# Fitting a nanobody to a nucleotidyltransferase surface

This site poses a problem of mixed chemistry: hydrophobic side chains lie among glutamates, arginines and a lysine, spread over helices and an adjoining loop. A binder has to cover the oily groups while leaving the charged ones with water or a hydrogen-bond partner. The target is a polymerase beta nucleotidyltransferase domain-containing protein from Desulfurobacteriaceae, and the binder is a 120-residue nanobody. All structures and binding effects here are computed predictions, not experimental findings.

Target sequence: MPLDLSIDREKEERFLEELRRIVLDLLNGKDCKVFLFGSRARGDYRRSSDADIAVEGLSEEEFKRFKRSLDELVEESFIPFTVDVVDLSRASDSLKEVVLKEGIEWK

Starting nanobody: QVQLQESGGGLVQAGGSLRLSCAASGRTVTILQAAWFRQTPGKEREFVAAIFFSVDFTLYADSVKGRLTISRGNAKNTVSLQMNVLKPDDTAVYYCAALLLSSGRYGLYWGQGTQVTVSS

The two are predicted to dock like this:
Amino acid sequence: MPLDLSIDREKEERFLEELRRIVLDLLNGKDCKVFLFGSRARGDYRRSSDADIAVEGLSEEEFKRFKRSLDELVEESFIPFTVDVVDLSRASDSLKEVVLKEGIEWK
Amino acid sequence: QVQLQESGGGLVQAGGSLRLSCAASGRTVTILQAAWFRQTPGKEREFVAAIFFSVDFTLYADSVKGRLTISRGNAKNTVSLQMNVLKPDDTAVYYCAALLLSSGRYGLYWGQGTQVTVSS
Repeated sequence: MPLDLSIDREKEERFLEELRRIVLDLLNGKDCKVFLFGSRARGDYRRSSDADIAVEGLSEEEFKRFKRSLDELVEESFIPFTVDVVDLSRASDSLKEVVLKEGIEWK
Repeated sequence: QVQLQESGGGLVQAGGSLRLSCAASGRTVTILQAAWFRQTPGKEREFVAAIFFSVDFTLYADSVKGRLTISRGNAKNTVSLQMNVLKPDDTAVYYCAALLLSSGRYGLYWGQGTQVTVSS
């Protein structure tokens, strides 16, 4: 699927908002927190950088199901970047510090 | 059961217009994203246009920009492709694809295609 490959911050923000809405829908009714982190949270991303998502408060099985569903959905989507999803509940202290420092709360 | 169905294809003179429609049917169906592709015999399917409903955003292939317009259809769960100033090179089978939410599940669906023939 050929998409415009030039960097356009407004387009990238539209795609990121689309991803946010998808994530919130998949986690509707779950008692959890969701953060955007990494380059898209900092604003120093490059064209086609991953979107880095951290989720806290799911059981291990709930997280695995969510990750599988999101990965499959993004693969079938017309969004032009990939997603990296981490389980903050089971993450290292250093990753938790990164999310605390730069994370943008989505849920 | 979820289905996509294209309509509105046909034979038209060069310089003319057609409006294609793509309808998603099924219980509790919502279109999240949709796109039109087209294919001529012996070539790979090519991207035409896409629409992202929730963020009100559209994209177009360079070859169709300014002539073709993707939009929400008038009926619920429909997508339209308005095709103006048609050229013989626009002759193809046009396919609708949509990322749908149906009964709490997302999925990518394809229509069976509708023929557009532009005569010189």

Residues are numbered sequentially along each chain, without an antibody numbering scheme. Of the binder's three variable loops, CDR1 meets target E18, S77 and F78, CDR2 lies along the target helix spanning K11 to R21, and CDR3 reaches target D25, L26 and the stretch from L73 to F78.

Substitutions are always in the binder. Each variant is made from, and compared with, the reference: the best design so far, initially the starting nanobody.

## CDR1, CDR2 and the charged helix

Is there any binding benefit from L32Y, A34L and V55H together?

Prediction: None. They are a large liability, and no reliable bound pose emerges. In the reference, binder V55 rests against target R14, E17 and E18, while binder L32 and A34 only graze the target. All three replacements are bulkier, so crowding is plausible, but their effects cannot be separated.

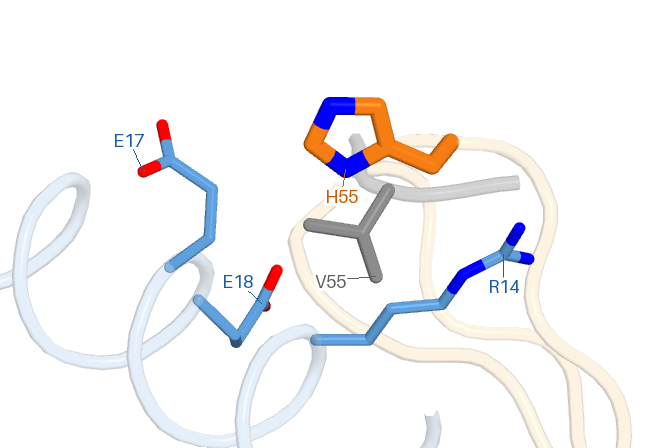
V55H is shown with the old side chain in gray, the new one in orange, and target R14, E17 and E18 in blue. Dashes in these pictures mark polar contacts in a single prediction; a bond that most other predictions lack is treated as absent in the text.

Following L32N, A34I and F52N, how does the binder compare with the reference?

Prediction: It binds far worse and cannot be placed on the target with confidence. Binder F52 normally bridges target F15, E18, F78 and I79. A small, polar asparagine would probably leave this largely hydrophobic patch poorly covered, although the peripheral substitutions at 32 and 34 may also contribute.

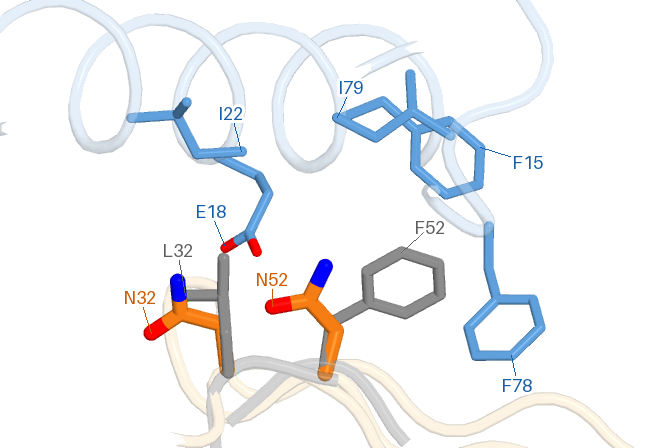
F52N and L32N are overlaid on the reference pose near target F15, E18, I22, F78 and I79.

Is the V55W variant a weaker or stronger partner for the target?

Prediction: Much weaker, it appears. Tryptophan keeps target R14 and reaches F15, but gives up valine's contacts with E17 and E18. Binder S54 also loses its backbone hydrogen bond to target R21, and binder F57 loses contact with target R14. The large ring seems to disturb how the surrounding loop sits.

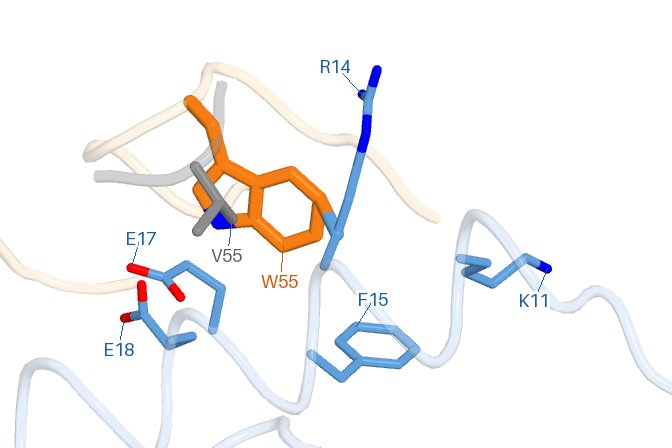
V55W is shown beside target K11, R14, F15, E17 and E18.

## Contacts across the three loops

Does binding benefit from Q33H, L99F and Y106M?

Prediction: No, it suffers badly, leaving no dependable pose. Binder Q33 ordinarily hydrogen-bonds to target E18, S77 and the backbone of F78, a network that histidine's rigid ring may not reproduce. Methionine also lacks the hydroxyl of binder Y106, which bonds to target D25, and L99F adds bulk beside target S77. Any of these could matter.

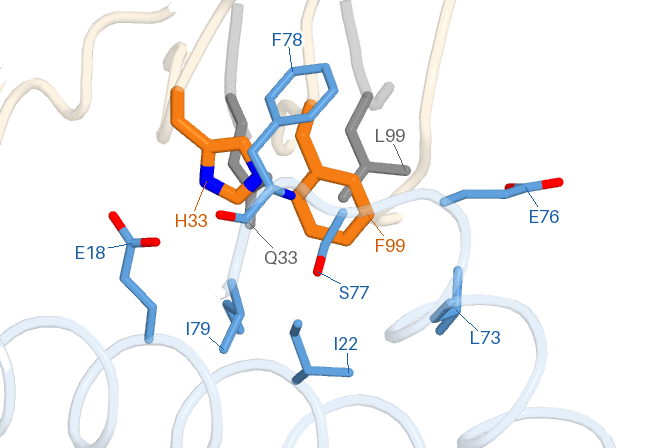
Q33H and L99F appear with target residues including E18, L73, S77 and F78.

With S54R, F57K and L99H, how does binding compare with the reference?

Prediction: It is far worse, and the bound arrangement is uncertain. In the reference, binder S54 hydrogen-bonds to target E18, binder F57 lies against target K11, R14 and F15, and binder L99 touches target S77. Two added positive charges near the target's lysine and arginines may be repelled, though no single substitution is isolated.

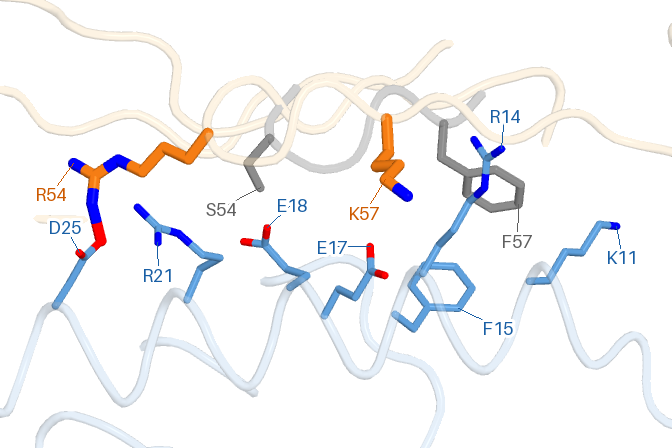
S54R and F57K appear with target residues including K11, R14, F15, E18 and R21.

Does V55I make a weaker or stronger partner?

Prediction: Stronger, it appears. Isoleucine retains the contacts with target R14, E17 and E18, and its backbone gains a hydrogen bond to R14, while the backbone bond from binder S54 to target R21 disappears. Charged side chains have hydrocarbon stems, and one extra carbon may fit against them more snugly. V55I is carried forward.

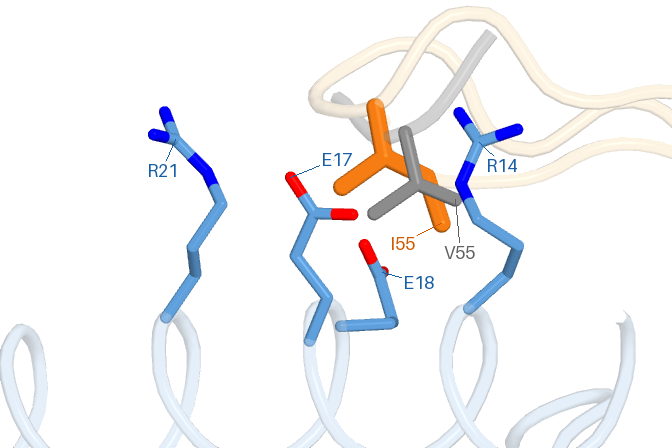
V55I is shown beside target R14, E17, E18 and R21.

Is there any binding benefit from D56G, F57W and Y106F?

Prediction: Yes, a predicted benefit. Binder W57 meets the same target K11, R14 and F15 as phenylalanine, perhaps covering them more fully. Binder F106 gives up the hydrogen bond to target D25 and touches L26 as well as L73. Binder G56 makes no lasting contact, and I55 loses its backbone bond to target R14. This variant alone cannot assign the credit, and all three substitutions enter the reference.

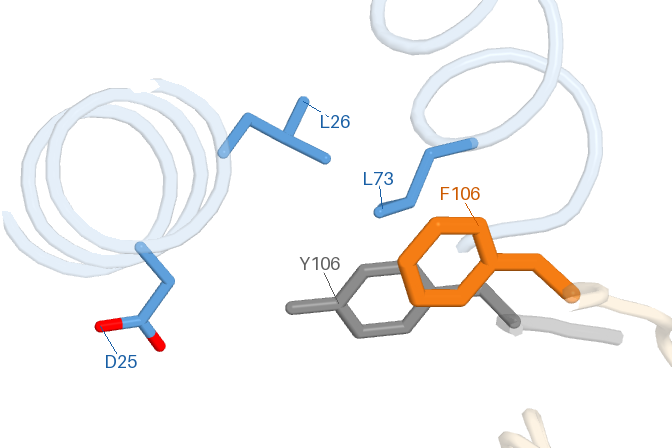
Y106F is shown beside target D25, L26 and L73.

## The target's F78 loop and its surroundings

Following A35W, how does the binder compare with the reference?

Prediction: It binds far worse, with no trustworthy pose. The methyl group of binder A35 sits directly against target F78. Tryptophan probably takes up the space that the target's ring needs.

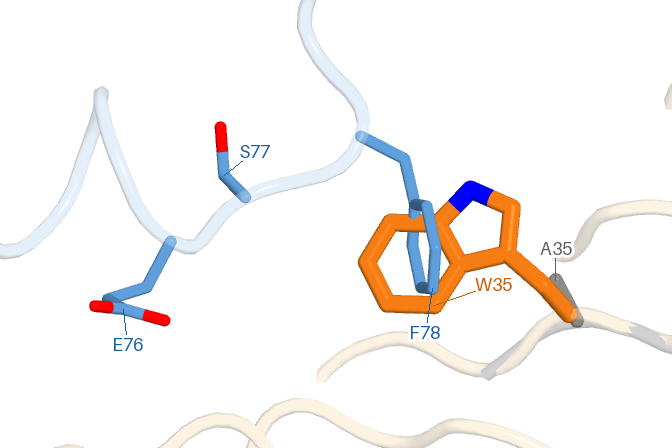
A35W is overlaid on the reference pose beside target E76, S77 and F78.

Is the F53P variant a weaker or stronger partner?

Prediction: Stronger, it appears. Neither residue at binder position 53 touches the target consistently, so direct contacts do not explain the gain. Elsewhere, binder Q33 gains packing against target E18. Proline restricts the backbone and may hold CDR2 in a helpful shape. F53P joins the reference.

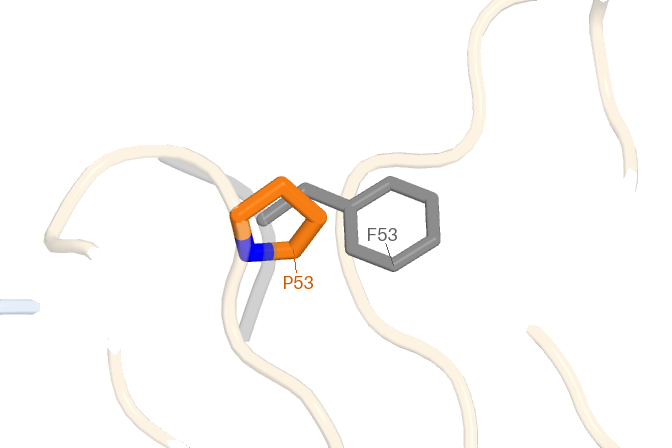
F53P is shown with no target residue close enough to draw.

Does binding gain anything from S54Y, W57D and F106K?

Prediction: Nothing. The set is a severe liability and yields no reliable complex. It removes the rings that cover target K11, R14 and F15 on one side and S69, E72 and L73 on the other, and puts a bulky residue where binder S54 bonds to target E18. Although the new charges look complementary to their neighbours, they apparently cannot compensate.

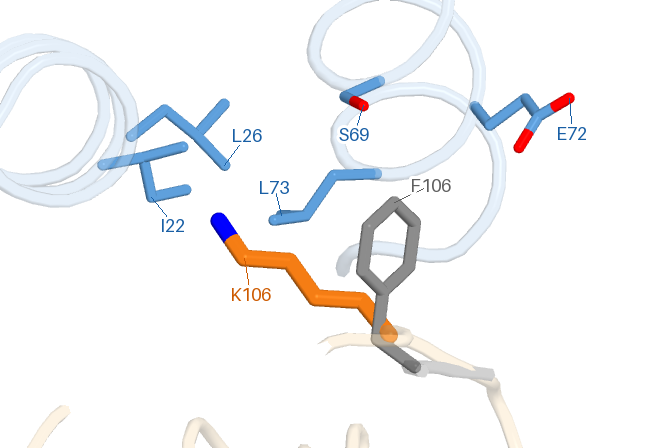
F106K is overlaid on the reference pose near target I22, L26, S69, E72 and L73.

After L32H, A35W and L108I, how does binding compare with the reference?

Prediction: It is far worse, with no convincing placement on the target. A35W is damaging alone and could account for this by crowding target F78. That masks any effect of reshaping binder L108, which touches target E76 and F78, or of replacing binder L32, which only brushes target E18.

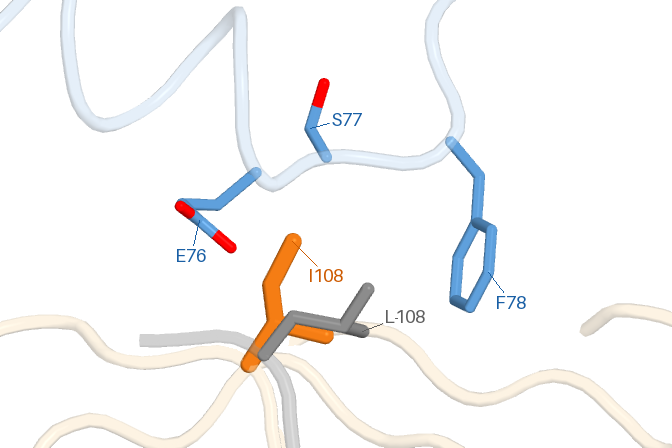
L108I is overlaid on the reference pose beside target E76, S77 and F78.

## The aromatic contacts of CDR2 and CDR3

Is the F106Y variant a weaker or stronger partner?

Prediction: Apparently neither. Binder F106 contacts target S69, E72 and L73, whereas tyrosine contacts L26 and L73, and binder L99 loses touch with target L73. This patch seems to accept either ring with some rearrangement. The reference keeps F106.

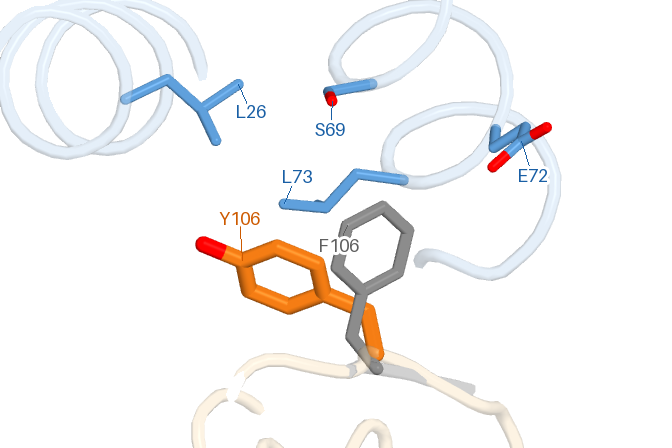
F106Y is shown beside target L26, S69, E72 and L73.

Is there any benefit from F52R, A97M and L99Y?

Prediction: None. Binding falls sharply, and the pose is unresolved. F52R puts a charge where a ring lies against target F15, E18 and F78. The other substitutions enlarge binder A97, at the edge of target F78, and binder L99, against target L73, E76 and S77. Lost hydrophobic cover and crowding are both possible causes.

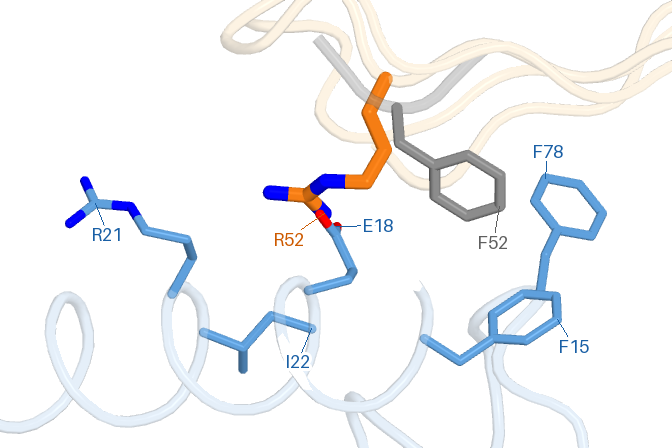
F52R is overlaid on the reference pose near target F15, E18, R21, I22 and F78.

Following W57R, how does the binder compare with the reference?

Prediction: It binds far worse, and this one substitution is enough to leave no credible pose. Binder W57 offers a broad, neutral face to target K11, R14 and F15. Aromatic rings suit both cations and other rings, whereas arginine probably sacrifices packing and brings like charges together.

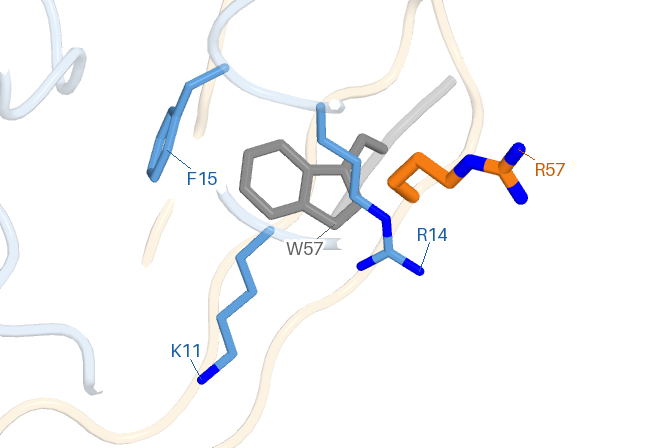
W57R is shown beside target K11, R14 and F15.

Do I55H, L59Y and F106Y make a weaker or stronger partner?

Prediction: Much weaker, it appears, with no settled binding geometry. Since F106Y alone changes little, suspicion falls on the other two. Binder I55 lies against target E17, E18 and R21, and binder L59 against target K11 and F15. Polar rings may fit one or both places less well than branched hydrocarbons.

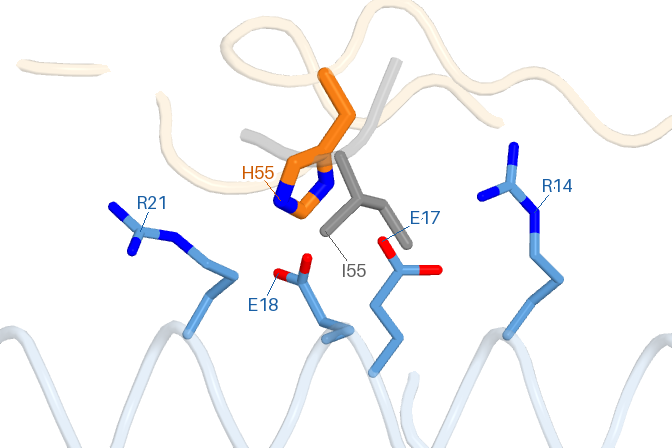
I55H is overlaid on the reference pose beside target R14, E17, E18 and R21.

Does binding benefit from L99I, F106Y and L108V?

Prediction: No, the combination is a large liability. Binder I99 loses target E76, while binder V108 and Q33 both lose packing against target F78. Binder F47 and A50 now touch that ring, and binder Y106 hydrogen-bonds to target E72 and the L73 backbone, yet these gains do not compensate. With F106Y tolerated alone, replacing one or both leucines probably seats the target loop less well.

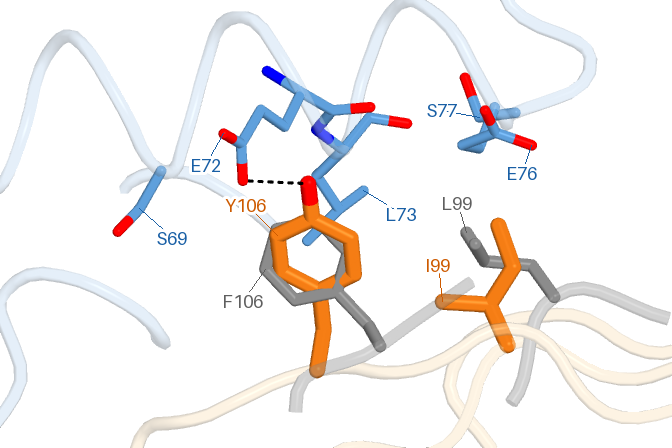
F106Y and L99I are shown beside target S69, E72, L73, E76 and S77.

With G56D, R105K and F106Y, how does the binder compare with the reference?

Prediction: It binds comparably, and the reference is unchanged. Binder D56 gains a backbone hydrogen bond to target R14, while binder position 105 still makes no steady contact. Binder Y106 again meets target L26 and L73, as binder L99 loses L73. Because reversing D56G and Y106F here costs little, F57W is the likeliest source of their earlier shared gain.

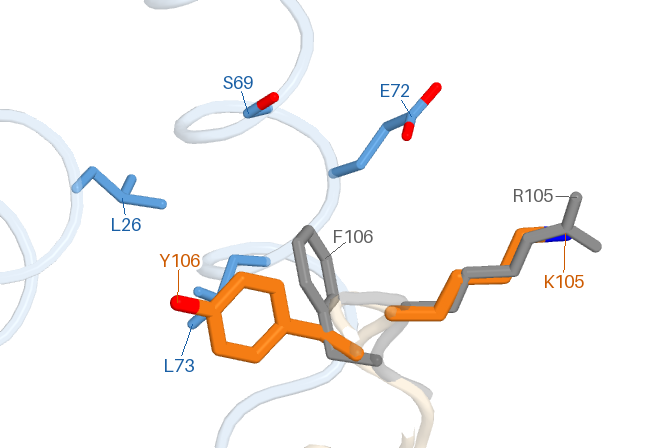
F106Y and R105K are shown with target L26, S69, E72 and L73.

## Aliphatic contacts with the helix and loop

Is the I55Y variant a weaker or stronger partner?

Prediction: Much weaker, it appears, and no pose can be trusted. Isoleucine fits against target E17, E18 and R21, where a long, flat tyrosine may be hard to accommodate. Together with the tryptophan and histidine variants, this suggests that binder position 55 prefers a compact, branched side chain.

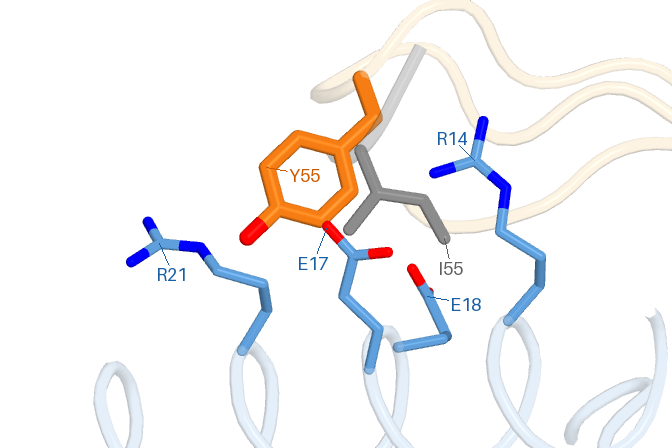
I55Y is overlaid on the reference pose beside target R14, E17, E18 and R21.

Is there any binding benefit from A35M?

Prediction: None. It is a major liability. Methionine still touches target F78, but the binder's framework residue F37 no longer does. As with tryptophan here, extra bulk seems to keep the target ring from settling against the nanobody.

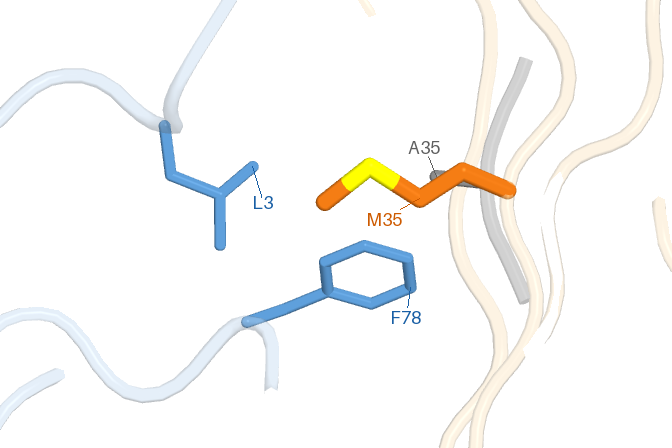
A35M is shown beside target L3 and F78.

## The whole interface

The best design overall is the F53P variant, which also carries V55I, D56G, F57W and Y106F. It is predicted to bind far better than the starting nanobody, with a confidently modelled interface.

Final sequence: QVQLQESGGGLVQAGGSLRLSCAASGRTVTILQAAWFRQTPGKEREFVAAIFPSIGWTLYADSVKGRLTISRGNAKNTVSLQMNVLKPDDTAVYYCAALLLSSGRFGLYWGQGTQVTVSS

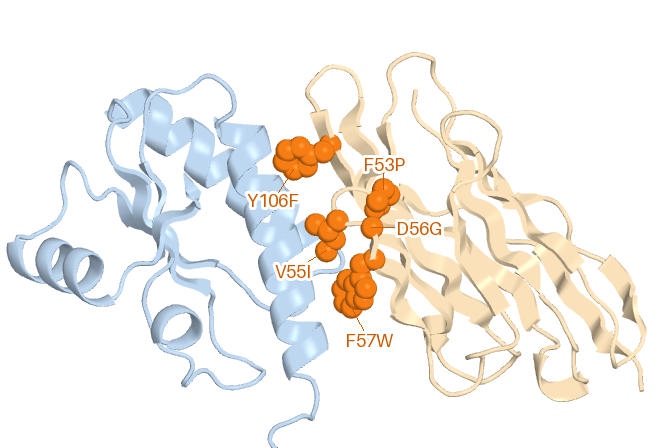
The whole final complex shows the target in pale blue, the binder in pale orange, and side chains that differ from the start as orange spheres.

Around target F78, the predictions favor a hydrophobic cradle with room for the ring: a small binder A35, aromatic F37 and F52, and L108, with L99 against the neighbouring target residues. Binder Q33 adds hydrogen bonds to target E18 and the F78 backbone. Of these positions only 35 is varied alone, so the case for the others rests on contacts or combined substitutions.

Along the charged helix, they favor neutral binder side chains: serine at 54 to hydrogen-bond with target E18, isoleucine at 55, a broad aromatic such as tryptophan at 57, and leucine at 59. Proline at 53 appears to help indirectly. Beside target L73, binder position 106 accepts phenylalanine or tyrosine.

The predictions argue most clearly against bulk at binder position 35, large rings at 55 and arginine at 57. More tentatively, they disfavor polar or charged replacements for F52, and changing both leucines at 99 and 108. For all its charges, this surface appears to want a close hydrophobic fit supported by a few well-placed hydrogen bonds.